# Mutating a minibinder against a Lentilactobacillus UspA domain

Target, a UspA domain-containing protein from Lentilactobacillus: MFKNIAVTLDGSDNSKDALAQAVDIAKSSDAKLTLVSVVNETSYYYMGNTSTVGTSMIPTDFRSTQRKAAQDVLDNAKAYCDQHGIDVEVKVEEGIPKRVIVESYGKEKGYDLLVMGKSGVDALSRVIVGSTTAYVVRNSDTTVMVVG

Starting minibinder, 71 residues: MVYRFRVSRDENGEAVLELLSAEPDEDGKREAPDIESEPGTIIIIIVAEPGALTEEQLRRLQEIMIETFNN

Computed backbone of the complex, before any changes:
């Protein structure tokens, strides 16, 4: 079975479904499970002042609010894991989500399963995998499970 | 290899798993899957390199999909 599992979480319903699968797989495999949330660095610049780039116009409380939101997602997920009797590692990453996930949670870093939610649903009758998830599926060197 | 599964409930409310497809990656190139979701169902896609999953691992994963859906 698997030995080292990561699940990426953003608070969406799809990521909660992904967490439930990851927990049960980790328990069945006696595997290490890491809960991952990524704070998107680029959102800081695009939420900033229209006149200047790279200024201190991005408030410190906005950055800490984004990090706190990611931590709240992970706190809720940790509570779920505690209720289900599994110890987990918790990681808050900062960066471009698709790149961070591929670079930090792949086979070369010792992960043999990466679990993700679908993350993106358009309103059409056809459901499309979110761009982060699609990129990770295409570029990861480990086994990827998408739940949606 | 790309495996696609649907987990849903039958008329009695019991979890049912369907293997929708199991296709090899073309030239080892991984693809972004299309996922159709319907109310009350979950679609699970597993993308793995050839030989990364044994038959026993895949069977066990299918059992877990059903168990998790029932909870």
């Amino acid at each position: 079975m698997f030995k080292n599992i990561a699940v990426t979480l953003d608070g969406s319903d799809n990521s909660k479904d992904a967490l439930a699968q990851a927990v049960d797989i980790a328990k069945s495999s006696d595997a290490k499970l890491t809960l991952v949330s990524v704070v998107n660095e680029t959102s800081y610049y695009y939420m900033g002042n229209t006149s200047t780039v790279g200024t201190s116009m991005i408030p410190t409380d906005f950055r800490s609010t984004q990090r706190k939101a990611a931590q709240d997602v992970l706190d809720n997920a940790k509570a779920y894991c505690d209720q289900h009797g599994i110890d987990v590692e918790v990681k808050v990453e900062e960066g471009i989500p698709k790149r961070v996930i591929v670079e930090s949670y792949g086979k070369e870093k010792g992960y043999d399963l990466l679990v993700m939610g679908k993350s993106g649903v358009d309103a059409l009758s056809r459901v499309i995998v979110g761009s982060t998830t699609a990129y990770v599926v295409r570029n990861s060197d480990t086994t990827v499970m998408v739940v949606g | 290899m790309v495996y696609r599964f649907r987990v849903s409930r039958d008329e009695n409310g019991e979890a049912v798993l369907e293997l929708l497809s199991a296709e090899p990656d073309e030239d080892g190139k991984r693809e972004a899957p299309d996922i159709e979701s319907e109310p009350g169902t979950i679609i699970i896609i597993i993308v793995a390199e050839p030989g990364a999953l044994t038959e026993e691992q895949l069977r066990r994963l299918q059992e877990i999909m059903i168990e998790t859906f029932n909870n």

The site centers on the target's C-terminal strand, V144 to V147, which pairs with the binder's third strand. On one side, the binder's helix lies against target M1, F2 and the helix spanning D17 to S29. On the other, a binder loop reaches toward target K118, V129, V137 and R138. All structures and binding effects are computed, and none is measured.

## Trial 1: A32L

Binder A32, in the loop, only grazes target V137. With A32L, predicted binding is unchanged. Leucine rests against target V129 and V137, but the added hydrophobic contact brings no clear benefit here. The starting design remains the current lead.

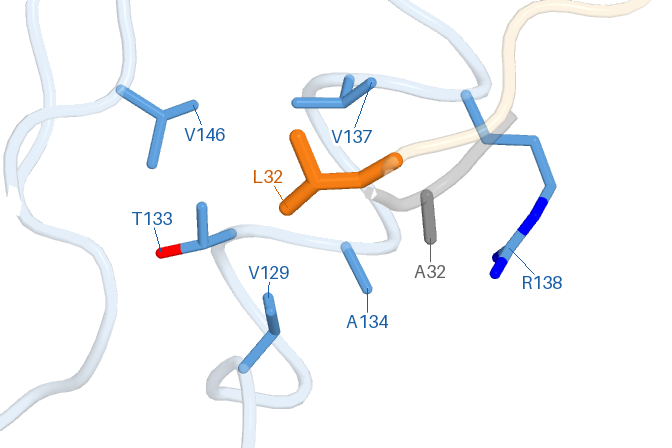
A32L beside target V129, V137 and V146, with the old side chain gray, the new one orange and target residues blue. The close-ups each come from a single predicted structure, whose polar contacts are dashed; only those that persist from model to model count as bonds in the text.

## Trial 2: A32G + R60E

Alongside the loop alanine, this trial replaces helix residue R60, which contacts target M1 and hydrogen-bonds to target S28. Predicted affinity is lower. E60 keeps M1 but loses the S28 bond, while G32 skims target V129 and A134. Binder R30 also loses its hydrogen bonds to the target backbone, possibly because glycine loosens the loop.

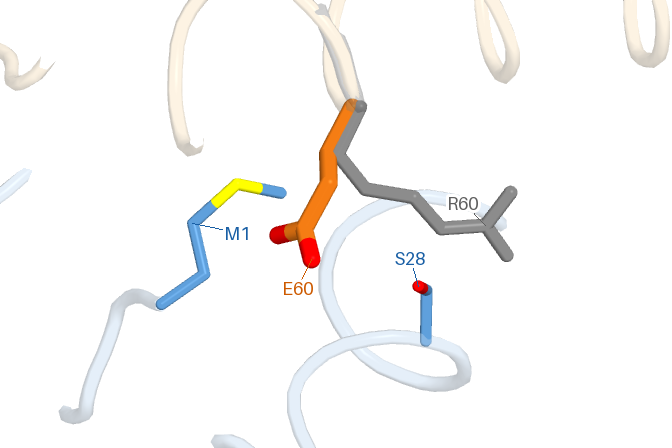
R60E with target M1 and S28.

## Trial 3: R30K + I44V + I45V + I64Y

Binder R30 hydrogen-bonds to the backbone of target V137, S140 and T142. I44 contacts target Q21, M145 and V147, I45 pairs with target V146, and I64 meets target D24, I25 and S28.

The variant comes out far behind in the prediction. V45 preserves the pairing, but K30 retains only the S140 bond, V44 reaches only M145, and Y64 trades D24 for target M1. Lysine lacks arginine's broad fan of hydrogen-bond donors and valine is shorter than isoleucine, so several losses probably combine.

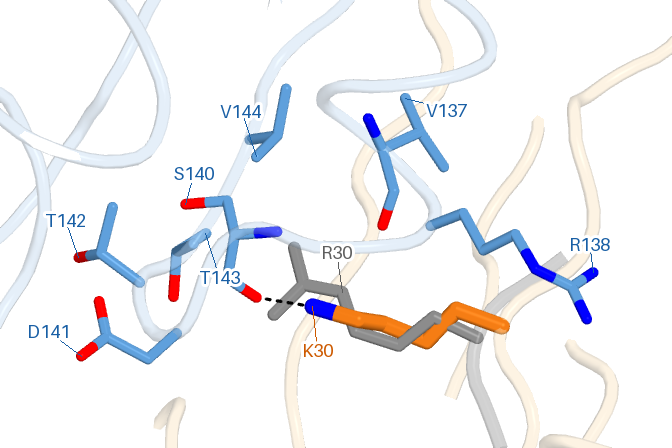
R30K with target V137, R138, S140 and T142.

## Trial 4: I35V

Binder I35 lies against target K118 and V129. Shortening it leaves predicted affinity about the same. V35 gives up that packing but makes a backbone hydrogen bond to K118, which may compensate. The mutation is not kept.

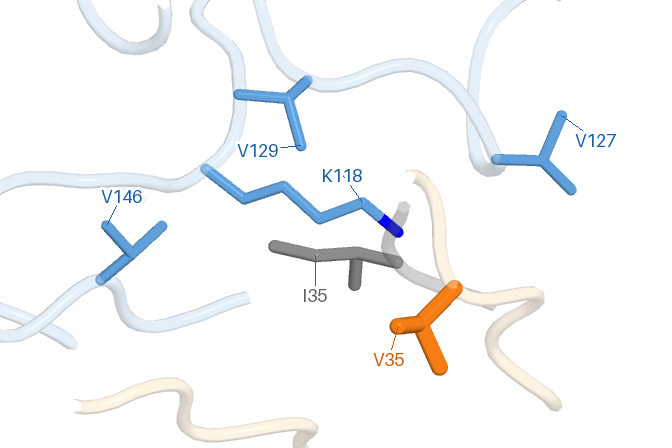
I35V with target K118, V127 and V129.

## Trial 5: D34Q

Binder D34 makes marginal contact with target V127. Predicted binding is unchanged by glutamine, which is not carried forward. The longer, neutral side chain settles against V127, suggesting that this contact counts for little.

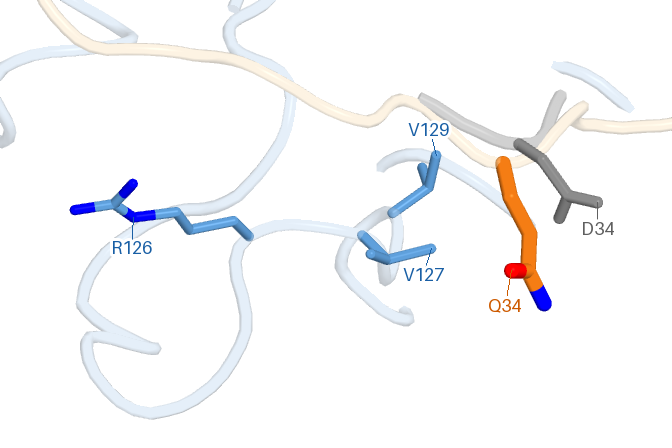
D34Q with target R126, V127 and V129.

## Trial 6: L17A

Binder L17, in the second strand, has no steady contact with the target. L17A is expected to enhance affinity and joins the current lead. Alanine makes no steady contact either. Elsewhere, binder D34 gains target V127 and binder L61 gains target M1, while binder T68 loses its packing against target D24. Similar gains accompany neutral trials, so the contacts do not explain this result.

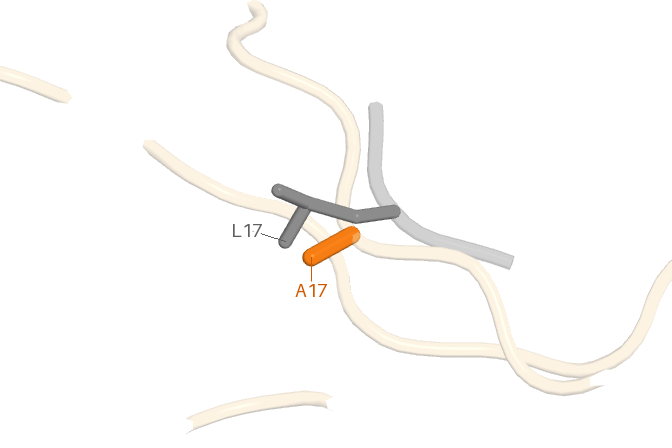
L17A, with no target residue close enough to be drawn.

## Trial 7: D25F + A32L + E63R + N70Q

In the current lead, binder A32 touches target V129 and V137, whereas D25, E63 and N70 have no steady target contacts. Predicted binding is improved, and all four mutations are kept.

L32 extends to target V146, while the other new residues stay off the interface. Binder E31 gains target R138 and binder I42 meets target D17 and G148, though binder I35 loses backbone hydrogen bonds. Fuller hydrophobic packing may help, but A32L alone was neutral in the starting design, so no single mutation can be credited.

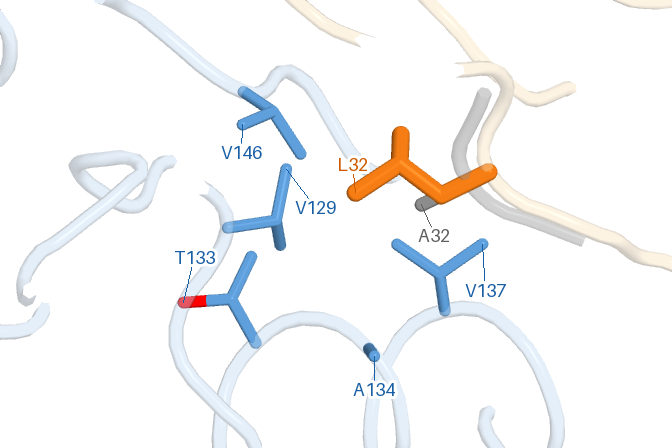
A32L with target V129, V137 and V146.

## Trial 8: L32V + I46S

Binder L32 spans target V129, V137 and V146, and strand residue I46 covers target M145. This pair is predicted to diminish binding. V32 no longer reaches V146, and S46 leaves M145, making a backbone bond to target V144. The bond to target G148 passes from binder I43 to I42. Smaller side chains and shifted strand pairing are plausible causes.

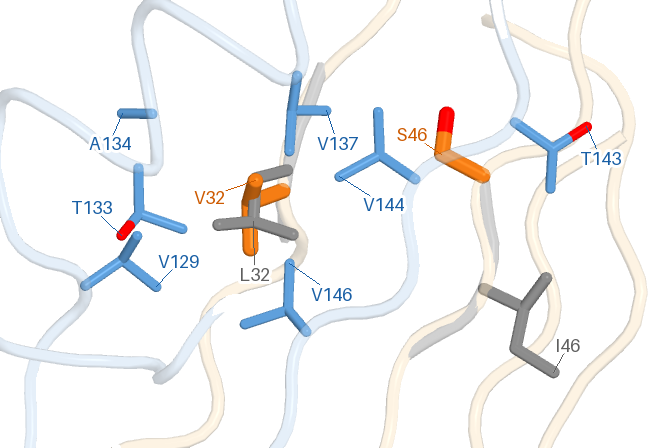
L32V + I46S with target V129, V137, V144 and V146.

## Trial 9: R30K + L32A + I35A + I42M

Binder R30, L32 and I35 hold the loop against target residues from K118 to V146, while I42 touches target D17 and G148. The variant comes out behind in the prediction. K30 and A35 have no steady contacts, A32 only brushes target V127, and M42 meets target D17 and V147. The loop's near-complete release is the likely cost.

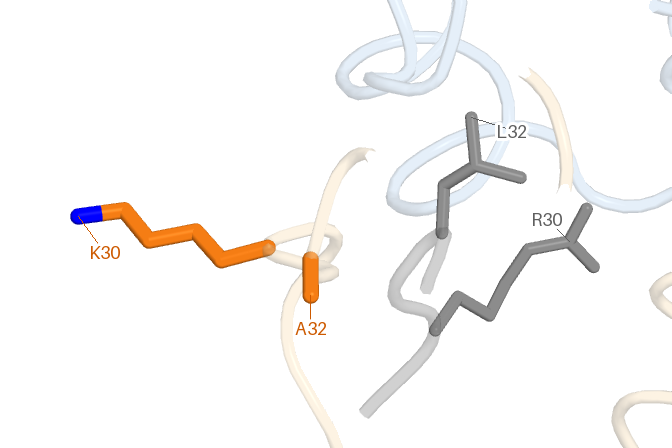
R30K + L32A, with the old binder overlaid on the new pose and no target residue close enough to be drawn.

## Trial 10: R30L + L32I + D34F + I43R

Besides the loop contacts of R30 and L32, this trial involves binder D34, against target V127, and I43, backbone-bonded to target G148. Predicted binding is reduced. R43 keeps the strand bond, but I32 holds only target V129 and F34 makes glancing contacts. L30 touches target V137 yet cannot donate side-chain hydrogen bonds, which probably weakens the loop's attachment.

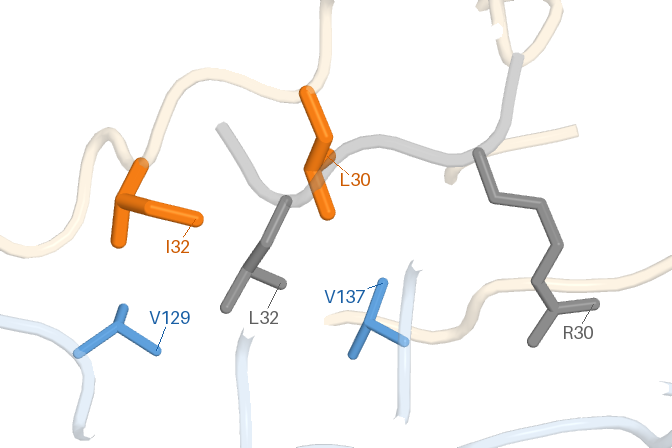
R30L + L32I with target V129 and V137, the old binder overlaid on the new pose.

## Trial 11: R30N + D34S + I35F + I64T

Binder R30 bonds to the target backbone, D34 and I35 cover target V127, K118 and V129, and I64 sits on the target helix. Predicted affinity is much lower. F35 adds target V146 and G148, but N30 merely grazes target R138, S34 loses contact and T64 loses target S28. The aromatic packing apparently cannot offset these losses.

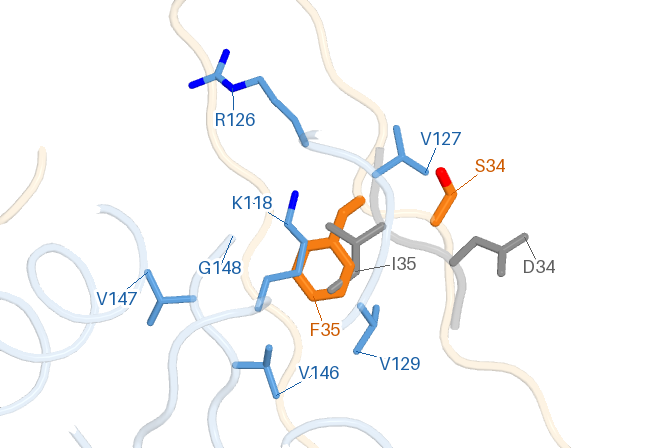
I35F + D34S with target K118, V127, V129, V146 and G148.

## Trial 12: E31Y + I45T

Binder E31 lies against target R138, and I45 pairs through its backbone with target V146. The variant comes out ahead in the prediction and becomes the current lead. T45 keeps the pairing, consistent with threonine's strand-friendly branching, while Y31 leaves R138 and lightly touches target V137. These contacts do not account for the gain.

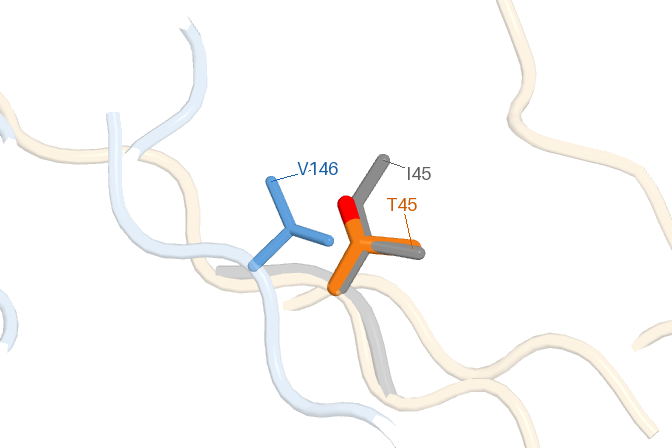
I45T with target V146.

## Trial 13: L32R + I42R + L53A + L61A

Binder L32 fills the valine patch and I42 meets target D17 and G148. L53 contacts target F2, and L61 contacts target M1, F2 and I25. Predicted binding is sharply reduced, and the variant cannot be placed reliably on the target. Adding charge at one hydrophobic patch while trimming the leucines at another may undermine both.

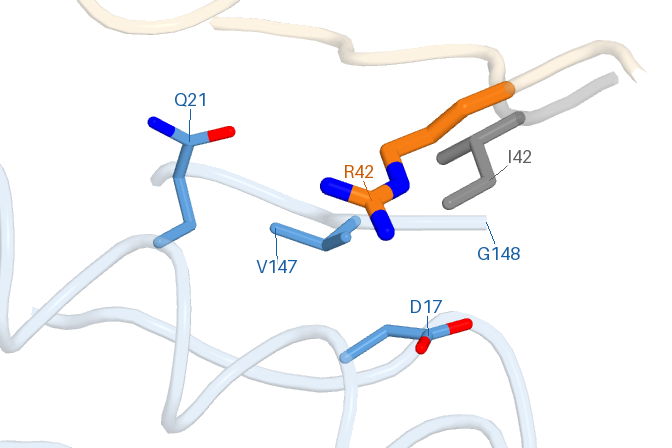
I42R with target D17, Q21, V147 and G148.

## Trial 14: R30Y

Binder R30 contacts target R138 and bonds to the backbone of target V137, S140 and T142. Tyrosine is expected to reduce affinity greatly. Y30 makes no steady contact. This single mutation is the clearest evidence that arginine's reach and donor groups matter, in line with the lysine, leucine and asparagine variants.

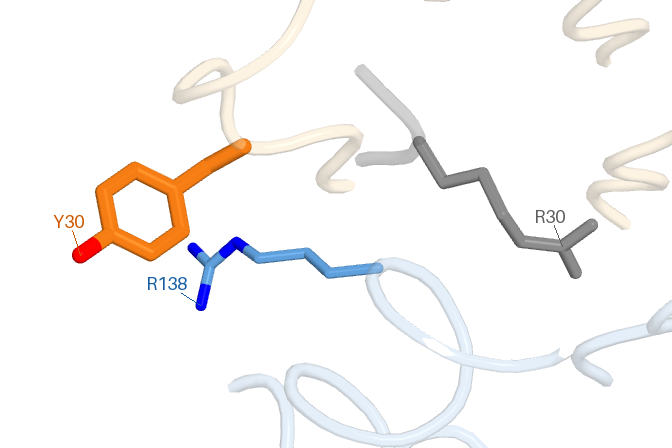
R30Y with target R138, the old binder overlaid on the new pose.

## Trial 15: S37G + I46Y

Binder S37 loosely borders target K118, R126 and G148, and I46 rests on target M145. Predicted affinity is far lower, and the binding position is uncertain. Tyrosine may crowd the strand interface, or glycine may slacken the loop, but the two cannot be separated.

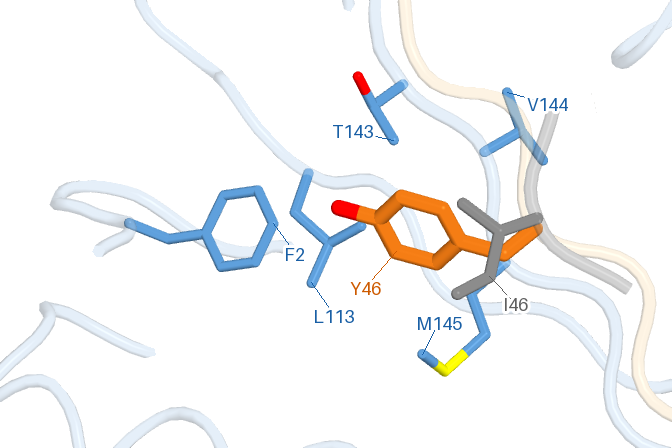
I46Y with target F2, L113 and M145, the variant overlaid on the earlier design's pose.

## Trial 16: I44F + L61W

Binder I44 contacts target Q21, M145 and V147, while L61 meets target M1, F2 and I25. The pair is predicted to diminish binding severely. F44 loses M145, and W61 trades M1 and I25 for target L113 and M145. Binder R30 also loses its bonds to the target backbone, suggesting that the bulky rings shift the binder.

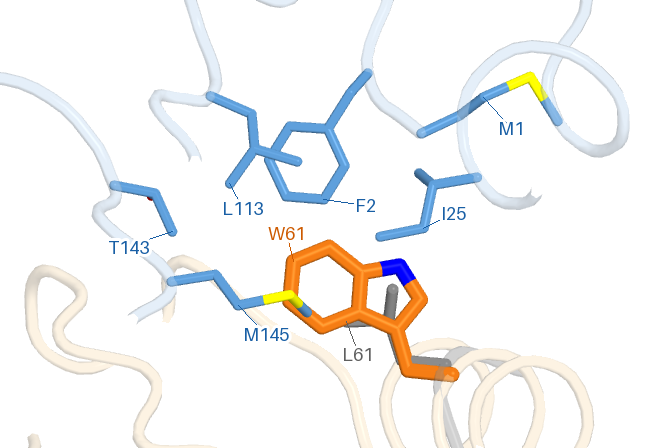
I44F + L61W, showing position 61 with target M1, F2, I25, L113 and M145.

## The final design

The best design, from trial 12, carries L17A + D25F + E31Y + A32L + I45T + E63R + N70Q. It comes out far ahead of the start in the prediction, with a confidently modelled interface.

Final sequence: MVYRFRVSRDENGEAVAELLSAEPFEDGKRYLPDIESEPGTIIITIVAEPGALTEEQLRRLQRIMIETFQN

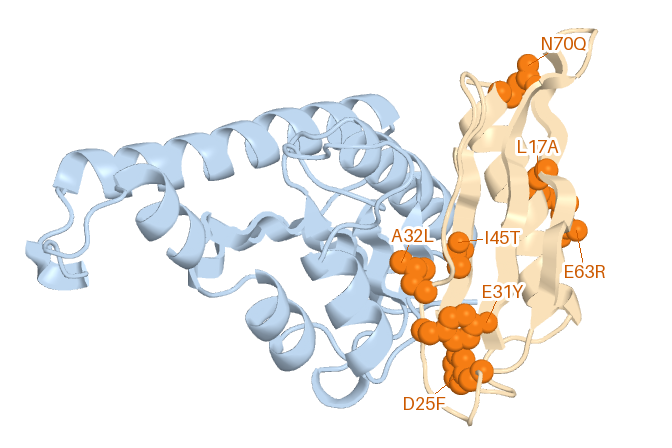
The final complex, with the target pale blue, the binder pale orange and side chains that differ from the start as orange spheres.

## What the predictions favor

The predictions favor a binder strand that pairs with target V144, V146 and G148 through positions 47, 45 and 43, with threonine accommodated at 45. Binder position 30 calls for arginine, bonded to the backbone of target V137, S140 and T142. Leucine at 32 suits the target's valine patch, although it gives no predicted gain alone, and positions 34 and 35 tolerate modest changes.

Medium-sized aliphatic residues appear to fit best at binder positions 44, 46, 53, 61 and 64, covering target M145, F2 and I25, with binder R60 bonded to target S28. This evidence comes from combined mutations and is less specific. The predictions argue against replacing R30, against either shrinking these hydrophobic side chains or making them aromatic, and against judging a mutation by added contacts alone.